# A nanobody against an ArnR1-like winged helix-turn-helix domain

An aspartate at the end of a target strand was the most distinctive residue of this site, surrounded in the starting model by glutamine, tyrosine, phenylalanine and arginine side chains from the binder. The target was an ArnR1-like winged helix-turn-helix domain-containing protein from a Candidatus Bathyarchaeota archaeon, and the binder was a 121-residue nanobody.

Target sequence, possibly one domain of the protein: MVDGLAGKRRGRIEIMMDILDRASKGMNKTDIGYGANLNLNMVNGYLPLLMKRGLIVRVDGETGDIFRITQKGRKVLKNYREIEKIT

Starting nanobody: QVQLQESGGGLVQAGGSLRLSCAASGTNFGSDQFGWYRQAPGKEREFVAAIVWDDATNYADSVKGRFTISRDNAKNTVYLQMNSLKPEDTAVYYCAVRHLSPGISPSRPYWGQGTQVTVSS

Predicted structure:
């Protein structure tokens, strides 16, 4: 849910969680950017960070790389959503 | 040294099933990505399926719902269960492994020798 005031920007953590959400079924880099409203430079900055933390994994694909949320990533996303409910 | 040995290929009638095995050594099932690729005569080697350390998988569209990649870490073995086989699945099937490190590009693939699958009408 995006309940921000007009003009409010997403924080870094919120962007990371949006990416994790889009990667739940596995997506290529372009579709992640589109779905999370990020340009390619931002996606290229966040994906390595998320992979380094074990939240997303790269998988070989037919026409290119697929990025998919890991079990650890699902737990992090779930915990973020619970915290968001009480703040 | 990475070593991959495929087995389980053969001749099968259309609609039938085969299970391919890939015995792996020199690999790390806790971090490596395994995959199956195939190459028909006169064609480029093409992606079939992949599985990573978190057991996440991906499949080529042409095999989704018919093929299942899996692994048994205790036996250092990767499998490809192929159901509802079609003549167009006829190819040499190769097991492959890539070393993965978080936030770093995967290694180049290491290939097995391949196993022939022939699906007759």
């Amino acid at each position: 849910m995006v309940d921000g005031l007009a003009g409010k920007r997403r924080g870094r953590i919120e962007i990371m969680m949006d990416i994790l959400d889009r990667a739940s079924k596995g997506m290529n880099k372009t579709d992640i950017g589109y779905g999370a409203n990020l340009n390619l430079n931002m996606v290229n900055g966040y994906l390595p960070l998320l992979m380094k933390r074990g939240l997303i994994v790269r998988v070989d694909g037919e026409t290119g790389d697929i990025f998919r949320i890991t079990q650890k990533g699902r737990k992090v996303l779930k915990n973020y959503r619970e915290i968001e409910k009480i703040t | 040294q990475v070593q991959l040995q495929e087995s389980g290929g053969g001749l099968v009638q259309a609609g039938g099933s085969l299970r391919l095995s890939c015995a792996a050594s020199g690999t790390n099932f806790g971090s490596d990505q395994f995959g199956w690729y195939r190459q028909a005569p006169g064609k480029e080697r093409e992606f079939v399926a992949a599985i990573v350390w978190d057991d996440a998988t991906n499949y080529a569209d042409s095999v989704k719902g018919r093929f299942t990649i899996s692994r048994d870490n205790a036996k250092n073995t990767v499998y490809l269960q192929m159901n509802s086989l079609k003549p167009e699945d006829t190819a040499v099937y190769y097991c492959a492994v890539r070393h993965l490190s978080p936030g770093i590009s995967p290694s180049r693939p290491y290939w097995g020798q391949g196993t022939q699958v022939t699906v007759s009408s």

The structures were computed rather than measured, and every gain or loss in binding was a prediction drawn from a modeled interface. Residues were numbered sequentially along each chain, without an antibody scheme.

The aspartate was target Asp60. The binder's CDR2 lay across target Val57, Val59, Arg68, Thr70 and Gln71, while its CDR3 reached target Lys52 and Arg58. Each mutant was made from the best design so far and compared with it, and its edits were carried forward only after a predicted gain.

## CDR2 on the target strands

N58P replaced binder Asn58, which hydrogen-bonded to the backbone of target Asp60. The result was a predicted loss. Proline rested against target Gly26 and Ile66 but could not donate that bond, and binder Asp54 also lost its bond to target Gln71. A new salt bridge between binder Asp55 and target Arg74 apparently did not compensate.

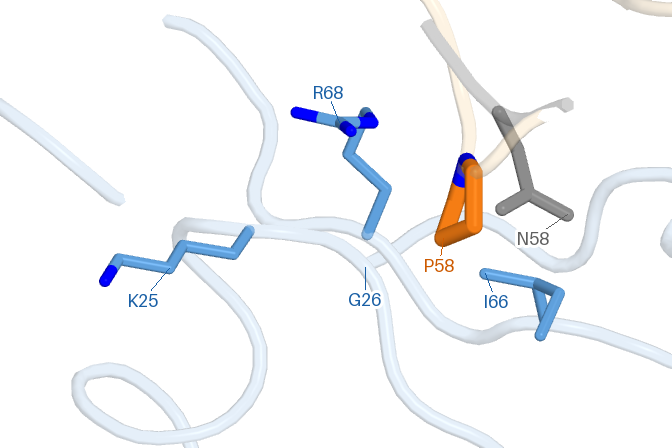
N58P near target Lys25, Gly26, Ile66 and Arg68, with the old binder laid onto the new pose, the old side chain gray, the new one orange and target residues blue. These views use one predicted model apiece and draw its polar contacts as dashes; some don't hold up in repeat predictions, and the text doesn't count them.

W53K exchanged binder Trp53, which lay against target Val57 and Thr70, for lysine. Predicted binding was essentially unchanged. The lysine found no lasting partner, which suggested that the ring's packing had contributed little.

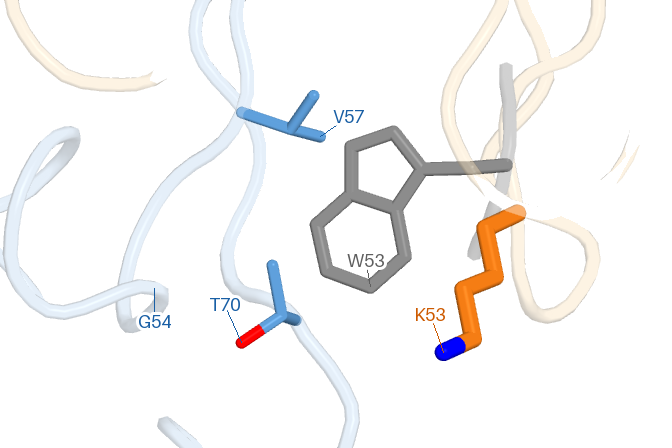
W53K beside target Gly54, Val57 and Thr70.

D54T altered binder Asp54, which touched target Thr70 and Gln71 and hydrogen-bonded to the latter's backbone. This mutant came out about level in the prediction. Threonine kept only the contact with target Thr70, so neither the charge nor the bond seemed essential in the starting design.

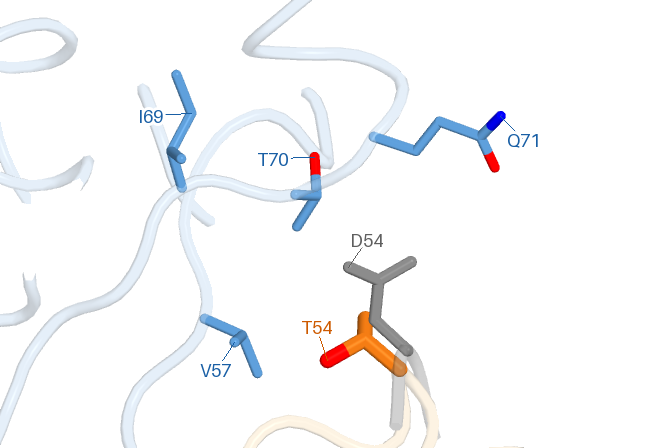
D54T with target Val57, Ile69, Thr70 and Gln71.

## CDR3 between the target helix and Arg58

I104L+P109F changed binder Ile104 and Pro109, neither of which had a steady hold on the target. The pair brought a predicted gain and was carried forward. Binder Leu104 settled among target Asn44, Pro48, Met51 and Phe67, whereas Phe109 only grazed target Asp60. Binder Arg98 formed a salt bridge with target Asp65, and binder Ser107 and the Ser105 backbone hydrogen-bonded to target Arg58. Burying leucine in a largely nonpolar patch was a plausible cause, although neither edit was tested alone.

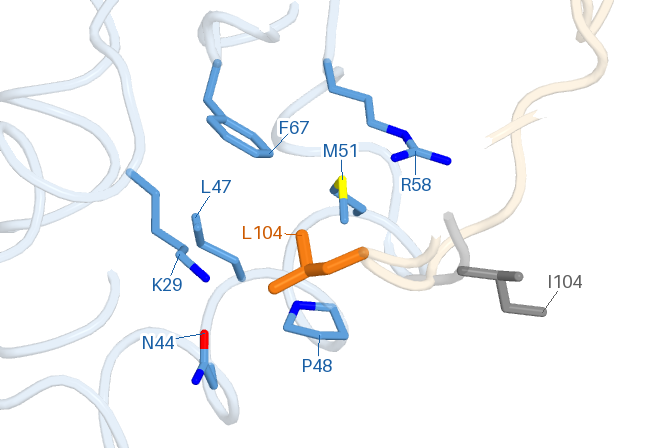
I104L among target Asn44, Leu47, Pro48, Met51 and Phe67, with the old binder laid onto the new pose.

L100R put arginine in place of binder Leu100, which brushed target Val57 and Arg58. A large predicted loss followed, and the complex could not be modeled reliably. A positive charge so near target Arg58 may have been repelled.

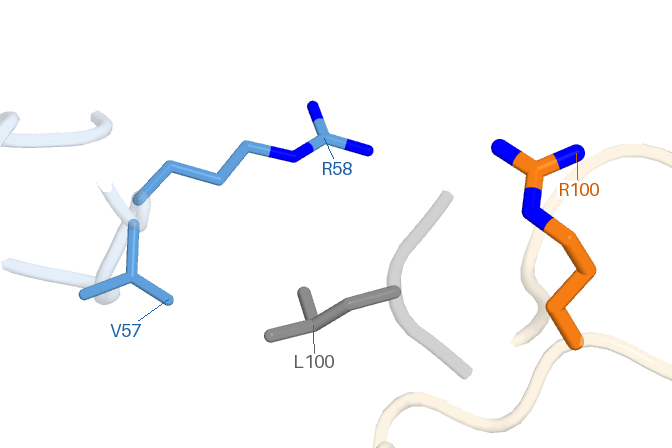
L100R near target Val57 and Arg58, with the mutant laid onto the earlier pose.

A50N+G103V enlarged binder Ala50 in CDR2, in light contact with target Val59 and Asp60, and binder Gly103, in light contact with target Met51 and Arg58. The predicted loss was large, with no dependable pose to inspect. Either side chain might have crowded a tight spot, and their effects could not be separated.

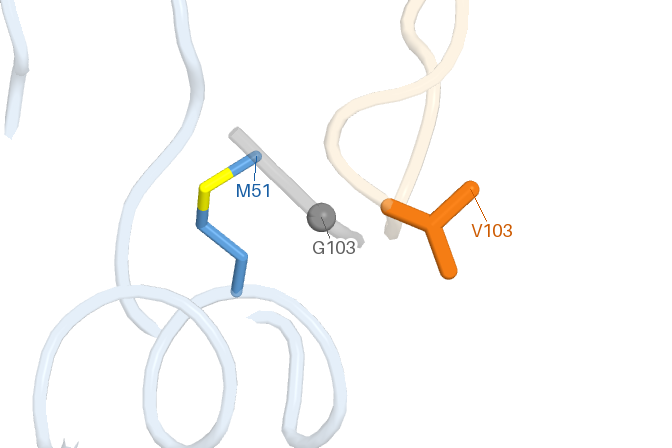
G103V beside target Met51.

S107V removed the hydroxyl of binder Ser107, a hydrogen-bonding partner of target Arg58. This edit caused a large predicted loss. Valine made no stable target contact, probably because its side chain could neither bond to the arginine nor reach far enough to lie along it.

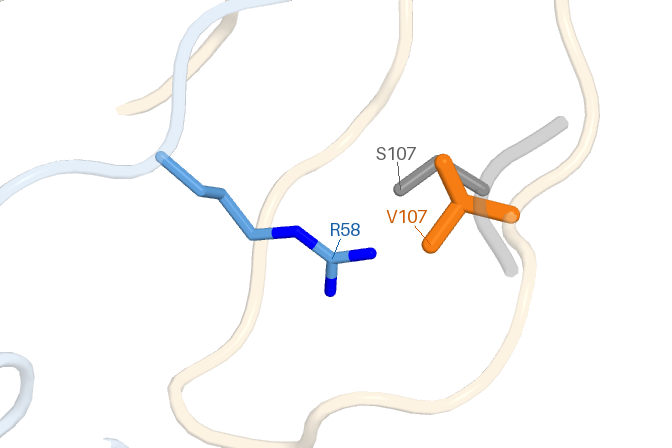
S107V beside target Arg58.

## The CDR2 turn at target Thr70 and Gln71

D54F placed an aromatic ring at binder Asp54, which still touched target Thr70 and bonded to the Gln71 backbone. The mutant showed a large predicted loss and had no trustworthy pose. Since threonine had been tolerated earlier, bulk was a likelier cause than the missing charge.

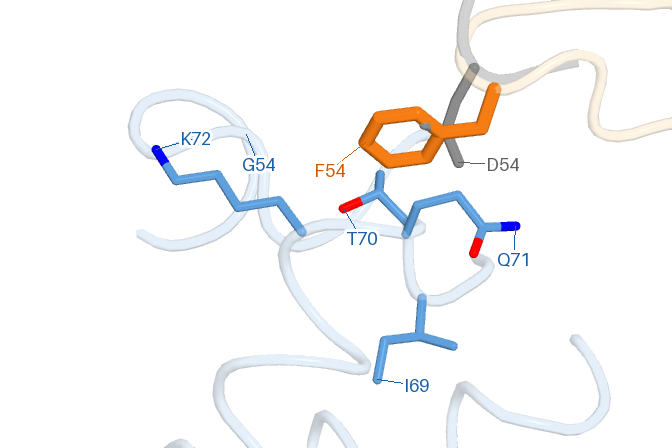
D54F near target Ile69, Thr70, Gln71 and Lys72, with the mutant laid onto the earlier pose.

D54S+A56D took the carboxylate from that same aspartate and placed one at binder Ala56, which skimmed target Val57 and Arg68. The outcome was a large predicted loss. The pose shifted, binder Ser54 lost steady contact, and Asp56 only brushed target Thr70, forming no salt bridge with target Arg68. Binder Pro102 also left target Lys52, so the disturbance seemed to extend into CDR3.

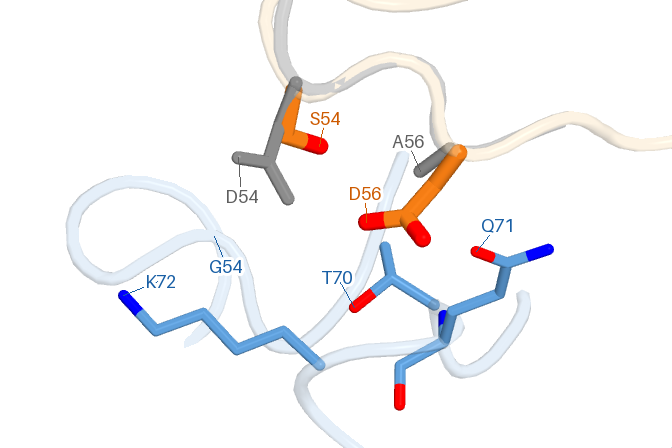
D54S+A56D near target Thr70, Gln71 and Lys72, with the old binder laid onto the new pose.

D54W+R98S+G103D+S105T changed the aspartate again, along with part of CDR3. Binder Arg98 had paired with target Asp65, Gly103 had grazed target Met51 and Arg58, and the Ser105 backbone had bonded to target Arg58. Together the edits gave a large predicted loss and no reliable model. Bulk at binder position 54 and removal of the salt bridge were both reasonable suspects.

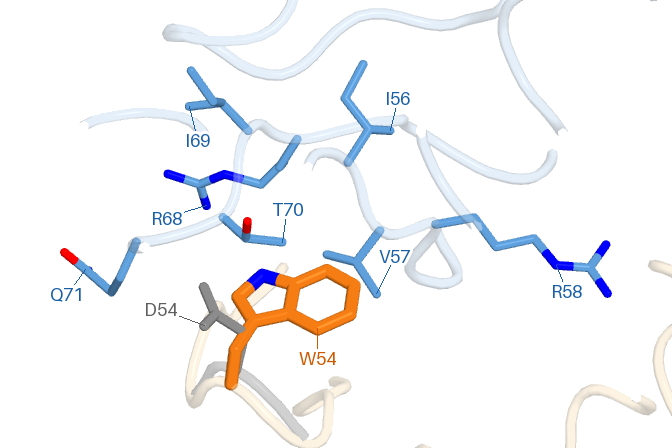
D54W near target Val57, Arg68, Thr70 and Gln71, with the mutant laid onto the earlier pose.

## Around target Arg58 and Arg68

S101A+S107W replaced binder Ser101, which lightly touched target Arg58, and binder Ser107, which hydrogen-bonded to it. The prediction was a large loss. Alanine had no steady partner, while tryptophan lay against target Arg58 and bonded to target Asp65. Binder Pro102 and Asn58 lost packing against target Lys52 and Val59, respectively, but other contacts appeared, and the balance did not explain so large a drop.

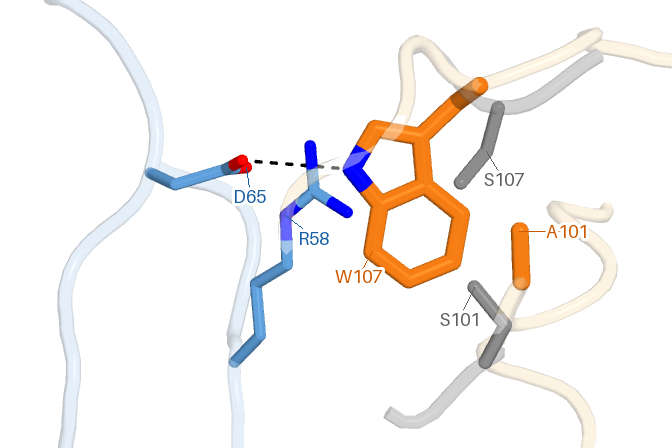
S101A+S107W with target Arg58 and Asp65.

G103T gave a side chain to binder Gly103, which only skimmed target Met51 and Arg58. It produced a predicted gain and joined the best design so far. The threonine's backbone hydrogen-bonded to target Arg58, and neighboring binder Pro102 now met target Met51. Threonine, being less flexible than glycine, may have steadied a useful loop shape. Branching at this position was therefore unlikely to be the whole explanation for A50N+G103V.

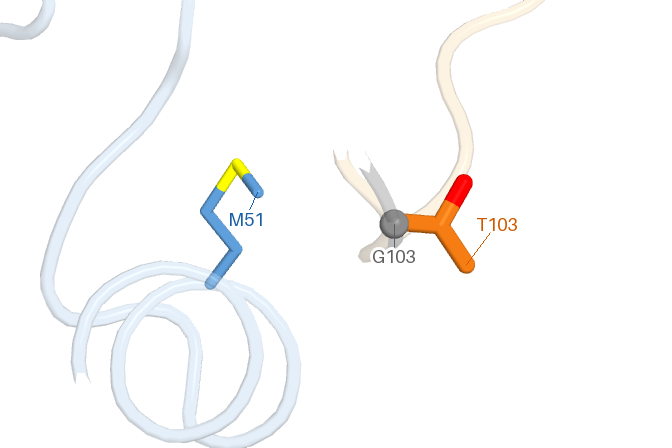
G103T beside target Met51.

W53K+A56I+S101K+S107L spanned both loops. Binder Trp53 had rested on target Val57 and Thr70, and binder Ala56 on target Arg68, while binder Ser101 grazed target Arg58 and Ser107 bonded to it. The combination yielded a predicted gain, and all its edits were kept. Binder Ile56 lay against target Arg68 and binder Leu107 against target Arg58, whereas the lysines only brushed target Val57 and Met51. Longer aliphatic side chains could have covered the arginines' hydrocarbon stems, something valine at binder position 107 had not done, but no single edit could be credited.

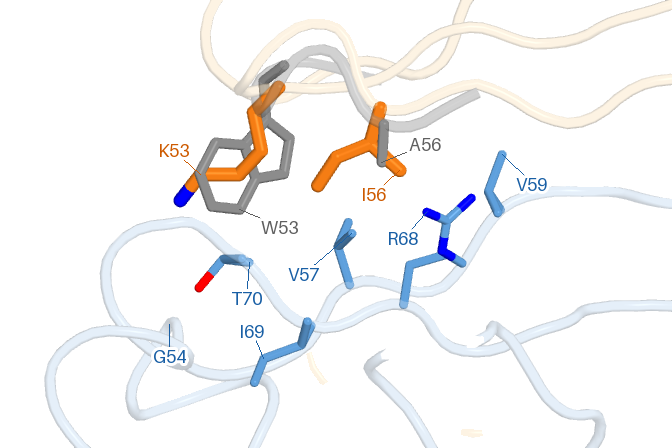
W53K+A56I with target Val57, Val59, Arg68 and Thr70.

## The helix face and adjoining strands

T57I+P102G+L104I+S105G altered binder Thr57 and Ser105, whose backbones bonded to target Arg68 and Arg58, respectively. It also changed binder Pro102, on target Met51 and Lys52, and binder Leu104, by then among target Lys29, Asn44, Leu47, Pro48 and Phe67. A predicted loss resulted. Both backbone bonds survived, but binder Gly102 hardly reached the helix, Ile104 missed target Lys29, and binder Asp54 lost its bond to target Gln71. Thinner packing and a looser, glycine-rich loop were plausible causes.

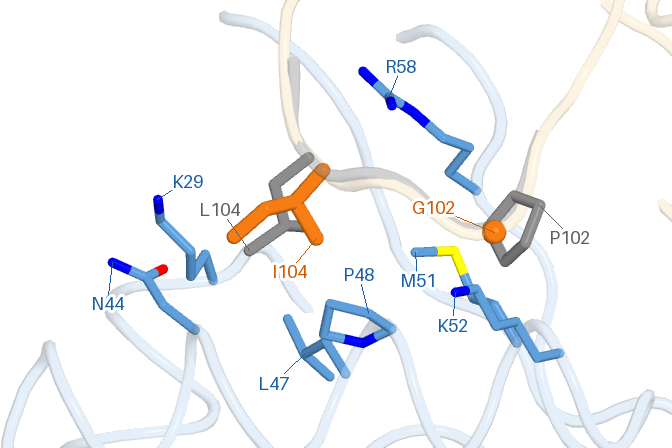
P102G+L104I with target Lys29, Asn44, Leu47, Pro48, Met51 and Lys52.

L100F introduced a ring at binder Leu100, on the fringe of target Val57 and Arg58. There was no appreciable predicted change. Phenylalanine reached target Met51 and binder Lys53 settled on target Val57, while binder Asn58 left target Val59, perhaps an even trade.

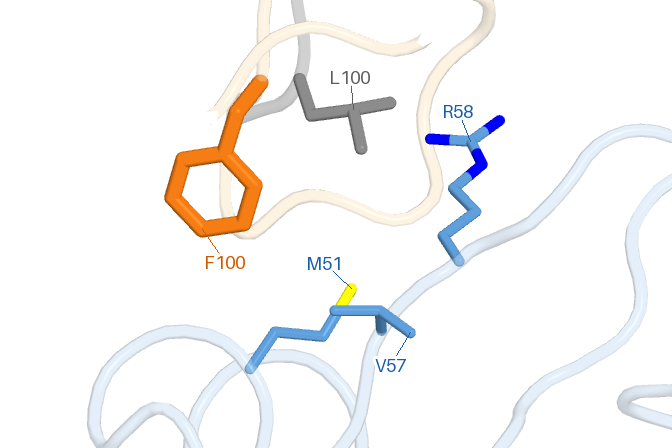
L100F with target Met51, Val57 and Arg58.

N58H+L104Q+S105Q+L107V replaced binder Asn58, which touched target Val59 and Ile66 and bonded to the Asp60 backbone. It also replaced binder Leu104 in the helix patch and binder Ser105 and Leu107 at target Arg58. The mutant suffered a large predicted loss, and its placement was uncertain. Polar glutamine probably suited the patch poorly, and valine at binder position 107 had already fared badly alone.

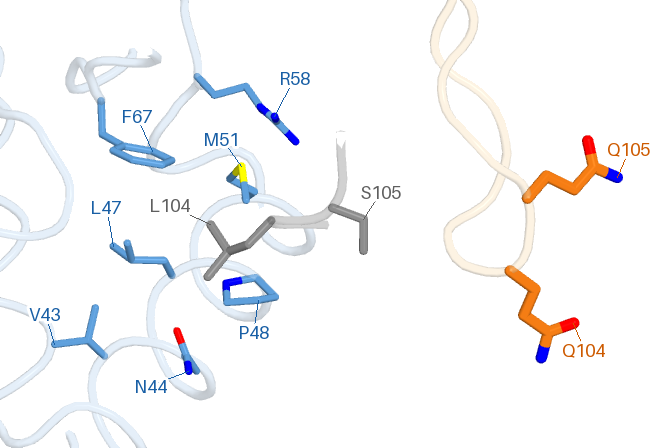
L104Q+S105Q near target Asn44, Leu47, Pro48, Arg58 and Phe67, with the mutant laid onto the earlier pose.

I56M+P102I changed binder Ile56, on target Arg68, and binder Pro102, on target Met51 and Lys52. This pair registered a predicted loss. Methionine spread over target Val57, Arg68 and Thr70, and the new isoleucine met target Pro48 and Lys52. However, binder Val52 and Asn58 came off target Val59, and binder Asp54 lost its bond to target Gln71. The larger side chains may have gained local contact at the expense of CDR2's overall fit.

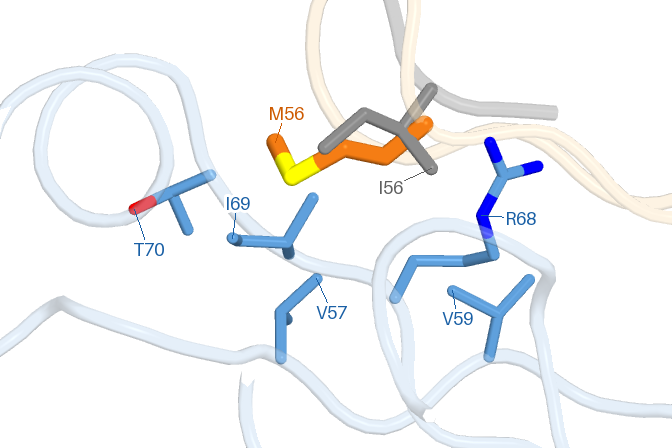
I56M with target Val57, Val59, Arg68 and Thr70.

K53D+L100R+T103V+L104A changed binder Lys53 and Leu100, both in slight contact with target Val57, along with binder Thr103, backbone-bonded to target Arg58, and binder Leu104 in the helix patch. The edits led to a large predicted loss. Binder Asp53 and Ala104 held no steady contact, Arg100 and Val103 merely grazed the target, and the backbone bond was gone. Alanine was probably too short to fill the patch, although L100R had caused a large predicted loss by itself.

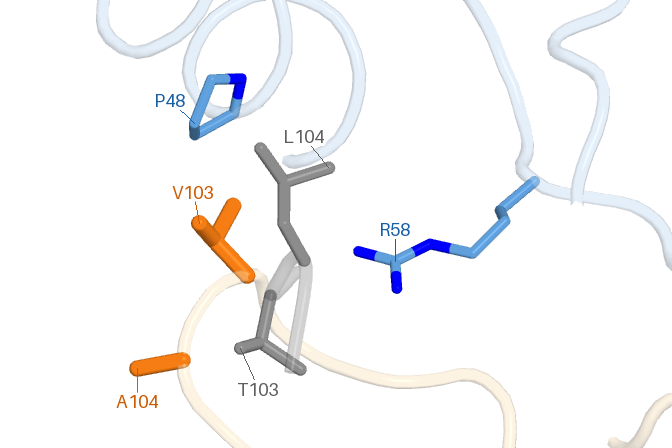
T103V+L104A near target Pro48 and Arg58, with the old binder laid onto the new pose.

## The whole interface

The best design overall was W53K+A56I+S101K+G103T+I104L+S107L+P109F, a large predicted gain over the start with a confidently modeled interface.

Final nanobody: QVQLQESGGGLVQAGGSLRLSCAASGTNFGSDQFGWYRQAPGKEREFVAAIVKDDITNYADSVKGRFTISRDNAKNTVYLQMNSLKPEDTAVYYCAVRHLKPTLSPLRFYWGQGTQVTVSS

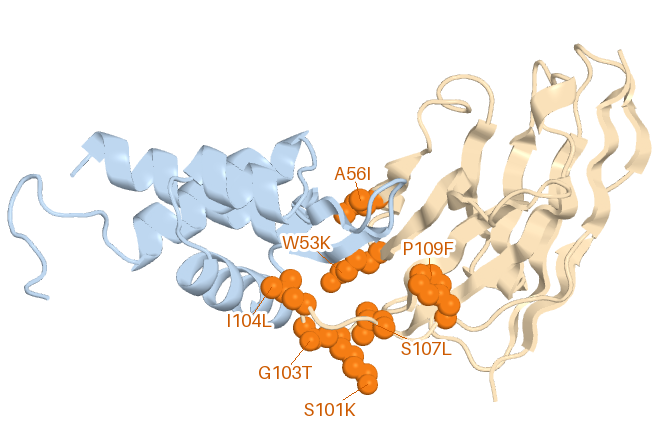
The whole final complex, with the target pale blue, the binder pale orange and side chains that differ from the start as orange spheres.

The predictions favored keeping binder Gln33, Tyr37, Phe47 and Asn58 around target Asp60, although only Asn58 among them was ever edited. Elsewhere in CDR2, they favored aspartate or the similarly sized threonine at position 54, isoleucine at 56 against target Arg68, and an undisturbed fit over target Val59.

In CDR3, the favored arrangement had binder Arg98 paired with target Asp65, Pro102 on the helix, and Leu104 filling the patch around target Leu47, Pro48 and Phe67. Target Arg58 was held by the backbones of binder Thr103 and Ser105, and by either a hydrogen-bonding serine or a packing leucine at position 107. Of the retained edits, only G103T showed a predicted gain in isolation.

Binder position 53 tolerated lysine and position 100 phenylalanine. The predictions argued against proline at binder position 58, aromatic bulk at 54, arginine at 100 and valine at 107, and, on the weaker evidence of combined edits, against replacing Pro102 or making Leu104 small or polar.